# A helical minibinder for nicotinate-nucleotide adenylyltransferase

The surface this binder covers on *Teredinibacter turnerae* nicotinate-nucleotide adenylyltransferase is made largely of loops, with aromatic and other nonpolar side chains set among charged ones. The binder is a helical protein of 93 residues. All structures and outcomes described here are computed rather than measured.

Target sequence: MAAASIGVLGSAFNPPHNGHADVVAQALAEFDRVLLVPSYRHAFGKNMLPYHWRLQMVAALVEAIADDRVALFDIEKSLAEMQDDPMRPVYTYDVLAETERRFPNAKIAFIVGPDNAATSTWQKFYRGDEIVARWSLWPAAERIPVRSSDIRAQVELGIYPSSAQCPPEVARLLRACLTDSSHK

Starting binder: NEDDEEVEDEMMDEFPQVYEYAMKLIYDNFHEMYKKNPNPTDEEIEELEKKLLEEFKEEVDEMGDYDDDQKRRFYRRFRRRFRELARRYFGRR

In silico complex, binder last:
Amino acid sequence: MAAASIGVLGSAFNPPHNGHADVVAQALAEFDRVLLVPSYRHAFGKNMLPYHWRLQMVAALVEAIADDRVALFDIEKSLAEMQDDPMRPVYTYDVLAETERRFPNAKIAFIVGPDNAATSTWQKFYRGDEIVARWSLWPAAERIPVRSSDIRAQVELGIYPSSAQCPPEVARLLRACLTDSSHK
Amino acid sequence: NEDDEEVEDEMMDEFPQVYEYAMKLIYDNFHEMYKKNPNPTDEEIEELEKKLLEEFKEEVDEMGDYDDDQKRRFYRRFRRRFRELARRYFGRR
Repeated sequence: MAAASIGVLGSAFNPPHNGHADVVAQALAEFDRVLLVPSYRHAFGKNMLPYHWRLQMVAALVEAIADDRVALFDIEKSLAEMQDDPMRPVYTYDVLAETERRFPNAKIAFIVGPDNAATSTWQKFYRGDEIVARWSLWPAAERIPVRSSDIRAQVELGIYPSSAQCPPEVARLLRACLTDSSHK
Repeated sequence: NEDDEEVEDEMMDEFPQVYEYAMKLIYDNFHEMYKKNPNPTDEEIEELEKKLLEEFKEEVDEMGDYDDDQKRRFYRRFRRRFRELARRYFGRR
């Protein structure tokens, strides 16, 4: 019986955009499931949109993709909170190990950009020799070169992102987040 | 600075191996230093920054063929993160 395959896409999703959606589309040609894992900001940084807003925006991206094989995998906050040292980063190893724990019979791959496919790149990750031994890195091509920073800059200037950059619901949530005085 | 924040976001998304290596290098060294001496001198922190930045530069050169602008952004981000963790681990600088 063949094991299910899972692609894991870790990103800030700050905000998510059509470049991320395209990476997911590539991954769906190879994997039975694709899990989107937003990075959790430990208490030490303020240069990302709040985690709970980014979760809502990734959920909106998943809705726009409209494929049951794609899911928001909201685990980095709980992983960070289980650590004895709150300053310790959540590493790729931690995400992959938790994914394996939840899907113990799955073949798991970490989705990366094309420059990160080399084995030596894998070994630079925390416990990278174990990552290479247990899972795989799967390179995706950059076919839609949208950047989160461009989208944020546009919205700060009052320029609504186009549907070519991100789904309308993501744009709406980003604008709501940036005007929300409760965290500014 | 908004430009600096945008560069940091791109490093995290576009160069995850560079980002993760930087974070691990900084965290491991601060964690070890804090356990031995939670009140290092400014000179000890500056010496560590120089040492870790040089190690980071060597590793960046092994990771890929980055252009000079990319490398400058990596090094600026590394120093900013180093100083941020120094403030959090050891108080203000």

Each round makes one or two substitutions in the parent sequence, meaning the best design so far. Residues belong to the binder unless identified as the target's.

## Helices 2 and 4 against the target loops

In silico, Lys24His, the substitution in round 1, should not alter affinity for the target. Either side chain reaches from helix 2 to lie against target Tyr91 and Tyr126, which suggests that the ring can stand in for lysine's aliphatic stem. The parent sequence keeps Lys24.

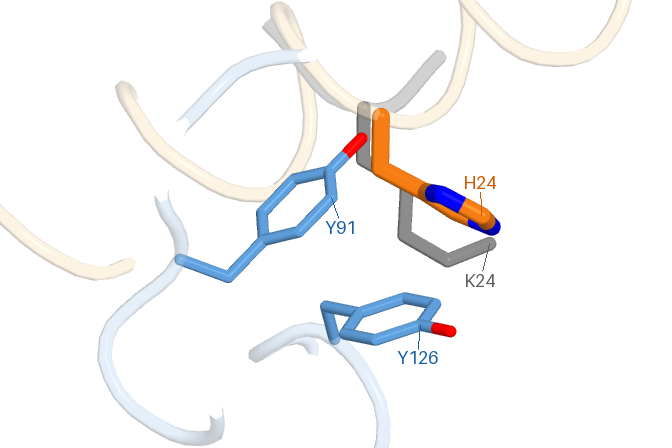
Lys24His beside target Tyr91 and Tyr126, with the old side chain in gray, the new one in orange and target residues in blue. The close-ups each come from a single predicted structure, whose polar contacts are dashed; the text follows the consensus of the predictions, so the two can differ.

The Met23Gln + Tyr89Glu mutant of round 2 should bind much as the parent sequence does. On helix 2, Gln23 keeps methionine's contact with target Pro89 and adds target Phe44. On helix 4, Glu89 still meets target Met87 but lacks tyrosine's hydrogen bond to target Asp85. Gain and loss may cancel, and neither substitution is kept.

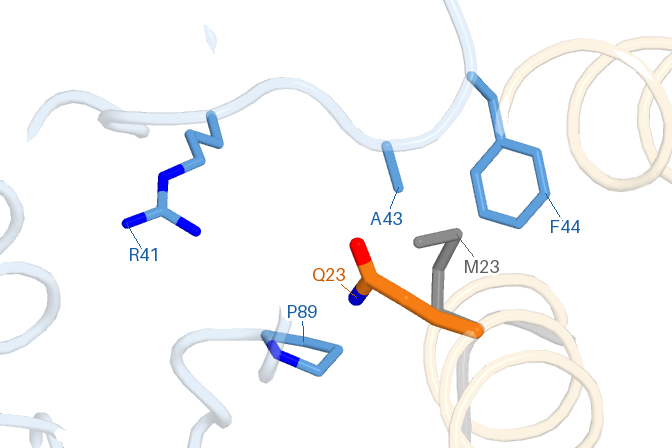
Met23Gln with target Arg41, Ala43, Phe44 and Pro89.

With Arg81Tyr in round 3, predicted binding goes up. The arginine on helix 4 only grazes target Phe44 and Gly45, whereas tyrosine settles against that phenylalanine. An aromatic ring probably suits this nonpolar partner better than a flexible, charged side chain. Tyr81 enters the parent sequence.

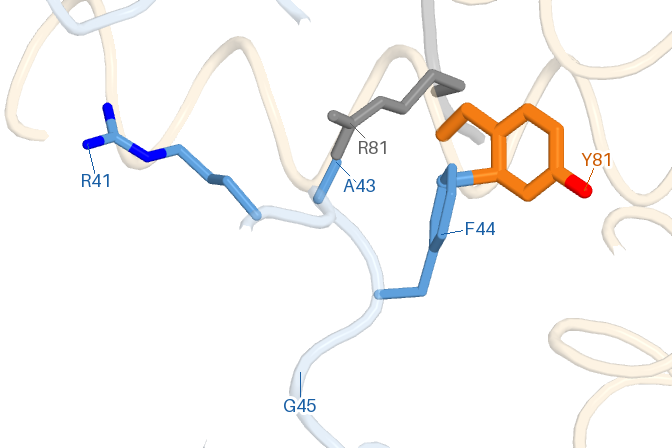
Arg81Tyr with target Arg41, Ala43, Phe44 and Gly45.

If the binder takes Phe30Leu, as in round 4, the complex is expected to form more readily. Neither residue at this helix 2 position makes lasting contact with the target. Elsewhere, Asp13 gains a salt bridge to target Arg41, Glu10 meets target Ser148, and Leu85 meets target Met87. The benefit may be indirect, through how the helices fit together. Leu30 is carried forward.

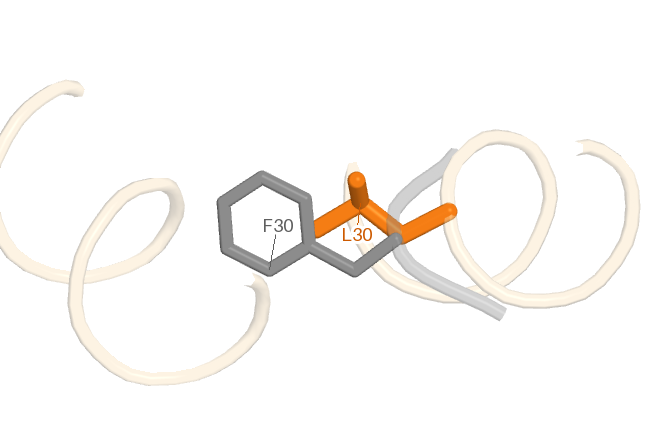
Phe30Leu, with no target residue near enough to draw.

## Charged positions and their surroundings

Round 5 looks at Met12Glu + Gln17Glu, which leaves modelled binding about where it is. On helix 1, position 12 turns its contact with target Arg41 into a salt bridge. On helix 2, Glu17 stays against target Thr121 and Phe125 and adds target Lys124. However, Asp13 and Glu62 lose their bridges to those same basic residues, so the new acids may merely displace existing partners. The pair is dropped.

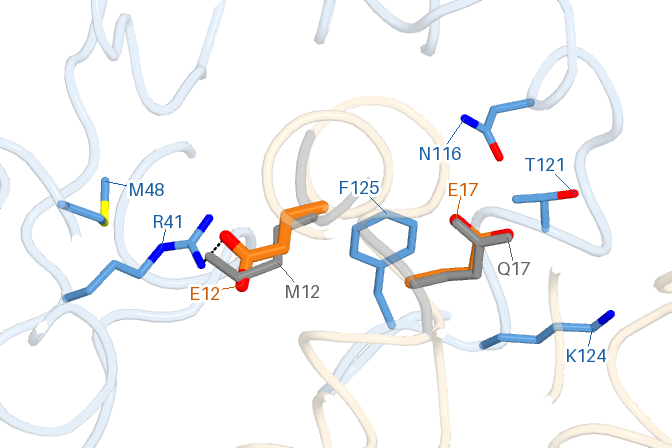
Met12Glu + Gln17Glu with target Arg41, Met48, Asn116, Thr121, Lys124 and Phe125.

In silico, round 6's Arg77Phe should leave affinity essentially unchanged. Neither side chain at this helix 4 site engages the target steadily. Elsewhere, Met12 trades target Arg41 for target Ala12 and Ser39, and Asp13 loses its salt bridge. The parent sequence stands.

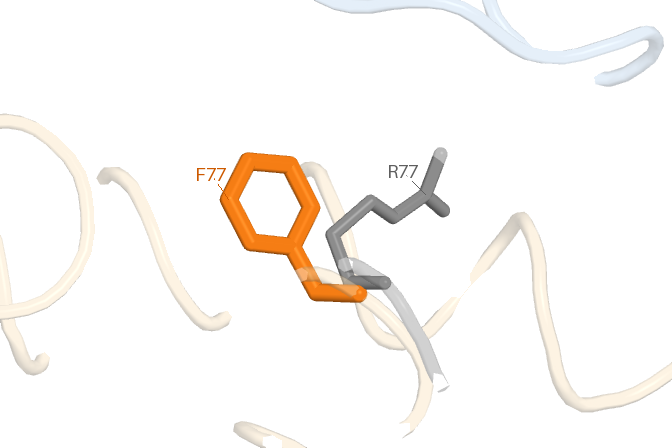
Arg77Phe, with no target residue in drawing range.

The Met23Ile + Arg88Glu mutant of round 7 is predicted to bind about as avidly as the parent sequence. Ile23 adds target Tyr91 to methionine's contacts. On helix 4, Glu88 forms a salt bridge to target Lys46 in place of arginine's hydrogen bond to the backbone of target His42. Glu10 meanwhile lets go of target Arg147 and Ser148, perhaps offsetting any gain. Neither substitution is retained.

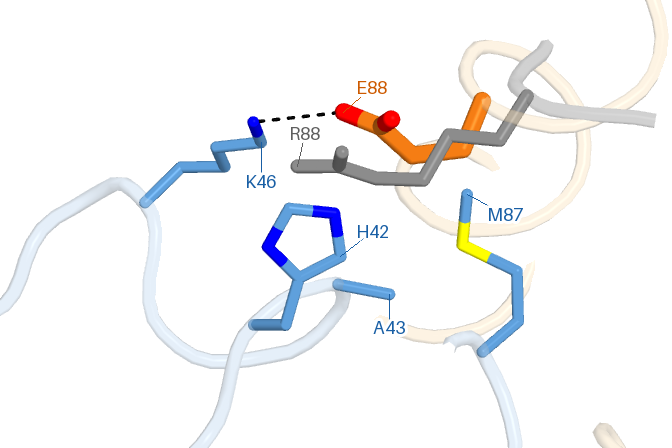
Arg88Glu with target His42, Ala43, Lys46 and Met87.

With Asp67Ser in round 8, computed binding stays put. This loop position has no persistent target partner before or after, so its charge probably matters little to the interface. Asp67 remains.

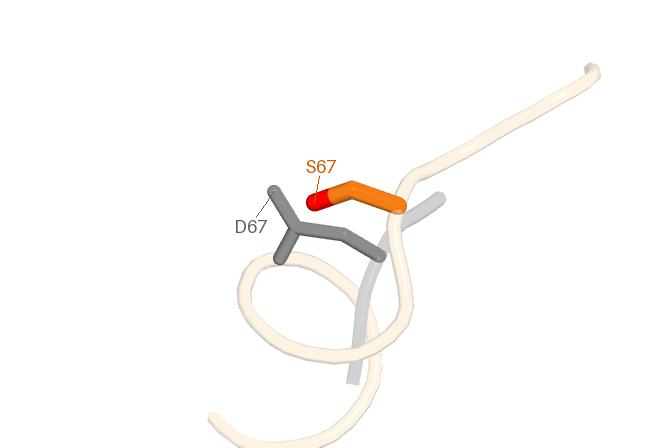
Asp67Ser, with no target residue close enough to show.

## Helix 4 and the amino-terminal region

If the binder undergoes Leu85Tyr, in round 9, the complex is expected to form about as readily. Both residues rest on target Phe44 and Met87, and tyrosine adds a hydrogen bond to the latter's backbone. On helix 1, Asp9 switches its salt bridge from target Arg152 to target Arg147, and Glu10 loses contacts. These exchanges apparently balance, and Leu85 stays.

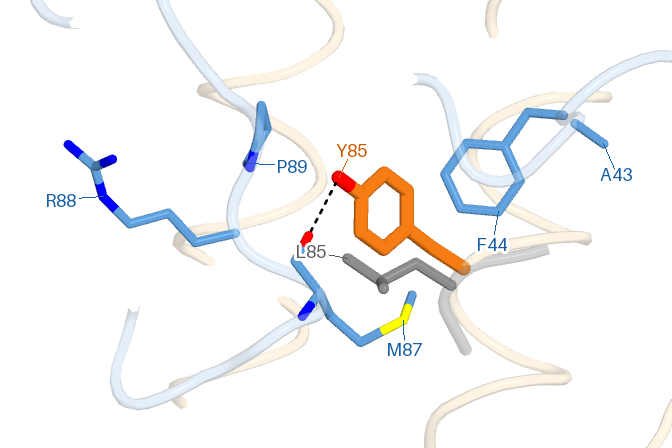
Leu85Tyr with target Ala43, Phe44, Met87, Arg88 and Pro89.

Round 10 looks at Glu8Asp + Arg77Phe, which improves predicted binding. Neither position holds a steady target contact before or after, but the binder shifts on the target. In its amino-terminal loop, Glu5 gains a backbone-to-backbone hydrogen bond with target Lys46, and Glu6 hydrogen-bonds to target Asn47, while Met12 and Asp13 give up some contacts.

Arg77Phe alone is neutral on the same parent sequence, so the shorter acid at position 8 appears necessary, perhaps because it reshapes that loop. Whether it suffices is untested. Both substitutions are carried forward.

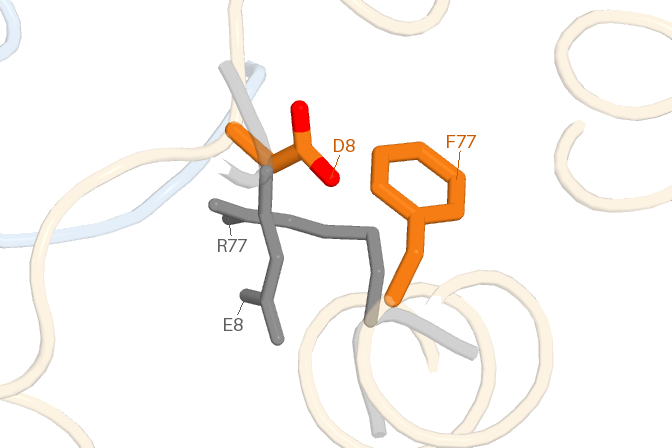
Glu8Asp + Arg77Phe, with no target residue near enough to draw.

In silico, Asp13Tyr in round 11 should make little difference to affinity. The aspartate on helix 1 hydrogen-bonds to target Ser11, whereas tyrosine reaches target Leu9, Val112 and Gly113. Nonpolar contact plausibly compensates for the lost bond. The parent sequence keeps Asp13.

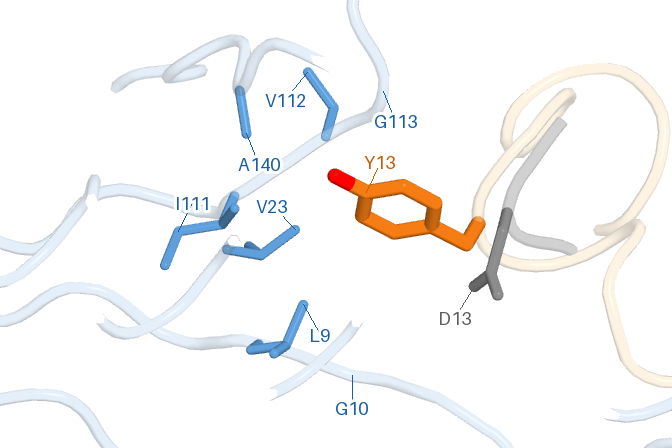
Asp13Tyr with target Leu9, Gly10, Val23, Ile111, Val112, Gly113 and Ala140.

## Along helix 2

The Tyr19Lys mutant of round 12 is predicted to bind less avidly than the parent sequence. Tyrosine only brushes target Ala43, and lysine only brushes target His42, so direct contacts explain little. Further off, Glu5 and Glu6 lose their hydrogen bonds to target Lys46 and Asn47. The ring may help support the binding geometry, or a positive charge may be unwelcome near target Arg41. Tyr19 stays.

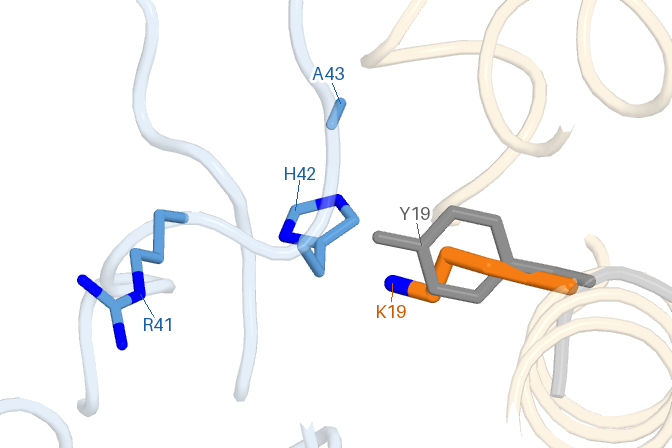
Tyr19Lys with target Arg41, His42 and Ala43.

With Met23Leu + Glu84Asn in round 13, modelled binding holds level. Leu23 keeps the contact with target Pro89 and adds target His42, while position 84 on helix 4 touches target Phe44 either way. Glu6 loses its bonds to target Asn47 and Arg152, possibly offset by new contacts from Asp4 and Glu6 to target Lys46. The pair is not kept.

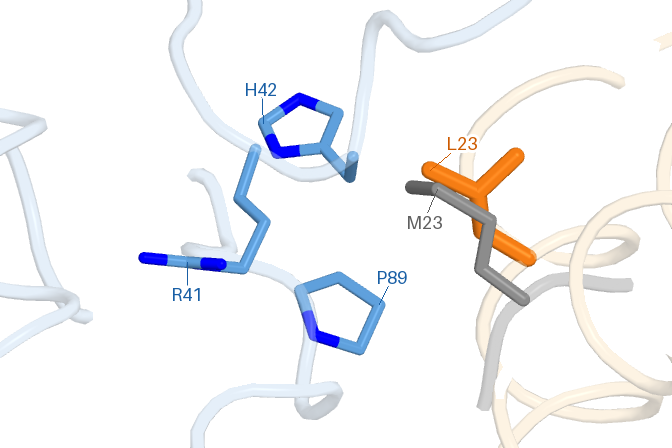
Met23Leu with target Arg41, His42 and Pro89.

If the binder takes His31Tyr, in round 14, the complex is predicted to form about as readily as before. Tyrosine remains against target Asp85 without histidine's hydrogen bond. That bond seems dispensable, perhaps because Tyr27 and Tyr89 also bond to this aspartate. His31 remains.

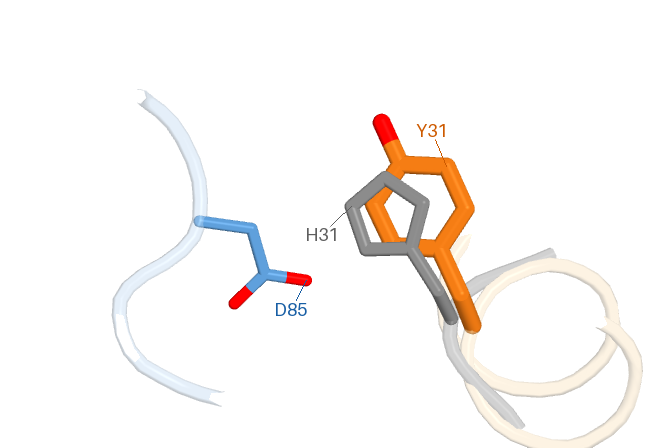
His31Tyr with target Asp85.

Round 15 looks at Gln17Met, which does not appreciably move predicted binding. Methionine keeps glutamine's contacts with target Thr121 and Phe125 and adds target Asn116 and Trp122. Since glutamate is also tolerated in round 5, the site seems to accept flexible side chains of differing polarity. Gln17 stays.

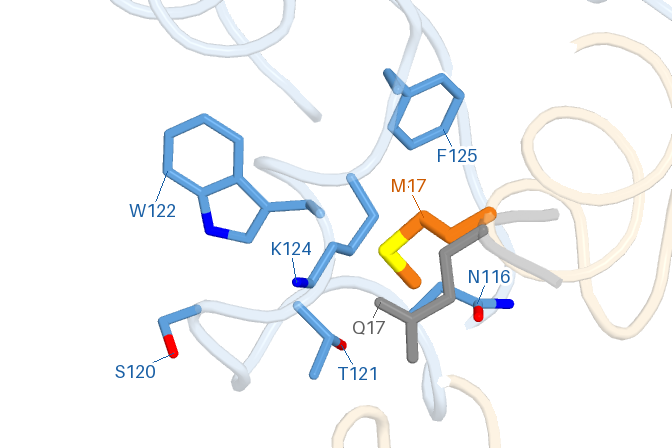
Gln17Met with target Asn116, Ser120, Thr121, Trp122, Lys124 and Phe125.

In silico, Glu5Tyr + Glu20Phe in round 16 should lower affinity. Tyr5 preserves the backbone bond to target Lys46 and adds contact with target Phe44 and Gly45. Phe20 still lies against target Tyr91 and Phe125 and gains target His42, but cannot make glutamate's hydrogen bonds to the backbone and side chain of target Thr92. That loss is a plausible cause, although neither substitution is tested alone and Glu6 also loses its bonds. The parent sequence is unchanged.

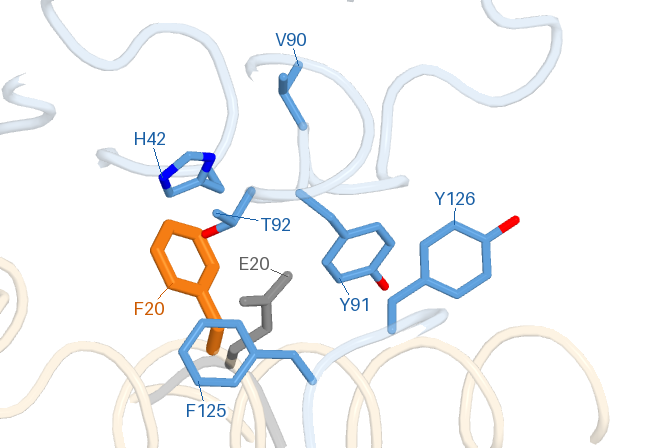
Glu20Phe with target His42, Val90, Tyr91, Thr92, Phe125 and Tyr126.

## The whole interface

The best design carries Glu8Asp + Phe30Leu + Arg77Phe + Arg81Tyr and ranks far above the starting binder in predicted binding.

Its sequence: NEDDEEVDDEMMDEFPQVYEYAMKLIYDNLHEMYKKNPNPTDEEIEELEKKLLEEFKEEVDEMGDYDDDQKRRFYRFFRRYFRELARRYFGRR

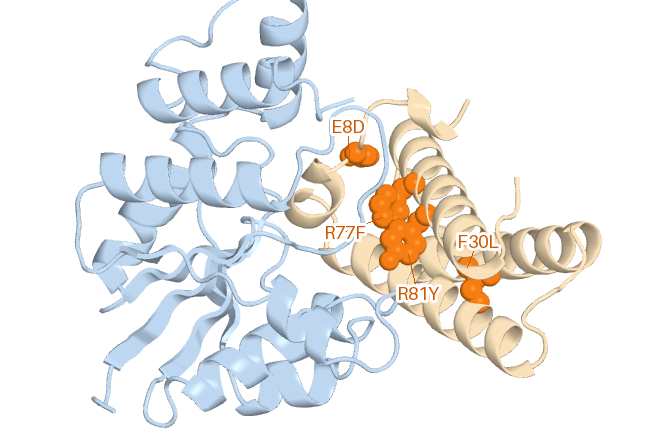
The final complex, with the target in pale blue, the binder in pale orange and side chains that differ from the start as orange spheres.

The predictions favor a helix 2 that combines hydrogen bonding with nonpolar contact. Glu20 bonds to target Thr92, Lys24 lies against target Tyr91 and Tyr126, and Tyr27, which is never varied, covers the target loop from Asp85 to Pro89. Positions 17, 23, 24 and 31 tolerate the alternatives tried, without benefit. On helix 4, an aromatic residue at position 81 is favored against target Phe44, with Arg88 and Tyr89 meeting target Met87.

Near the amino terminus, the favored arrangement pairs the backbones of Glu5 and Val7 with that of target Lys46. Acids at positions 6 and 9 bridge to target Arg152, and Glu10 bonds to target Ser148 and Ser149. Leu30 and the Asp8 and Phe77 pair are also preferred, apparently for indirect reasons.

The predictions argue against lysine in place of Tyr19, and against Glu5Tyr + Glu20Phe, which removes a polar partner of target Thr92. They also caution against judging a substitution by its new contacts alone, since on this surface a local gain often comes with a loss elsewhere.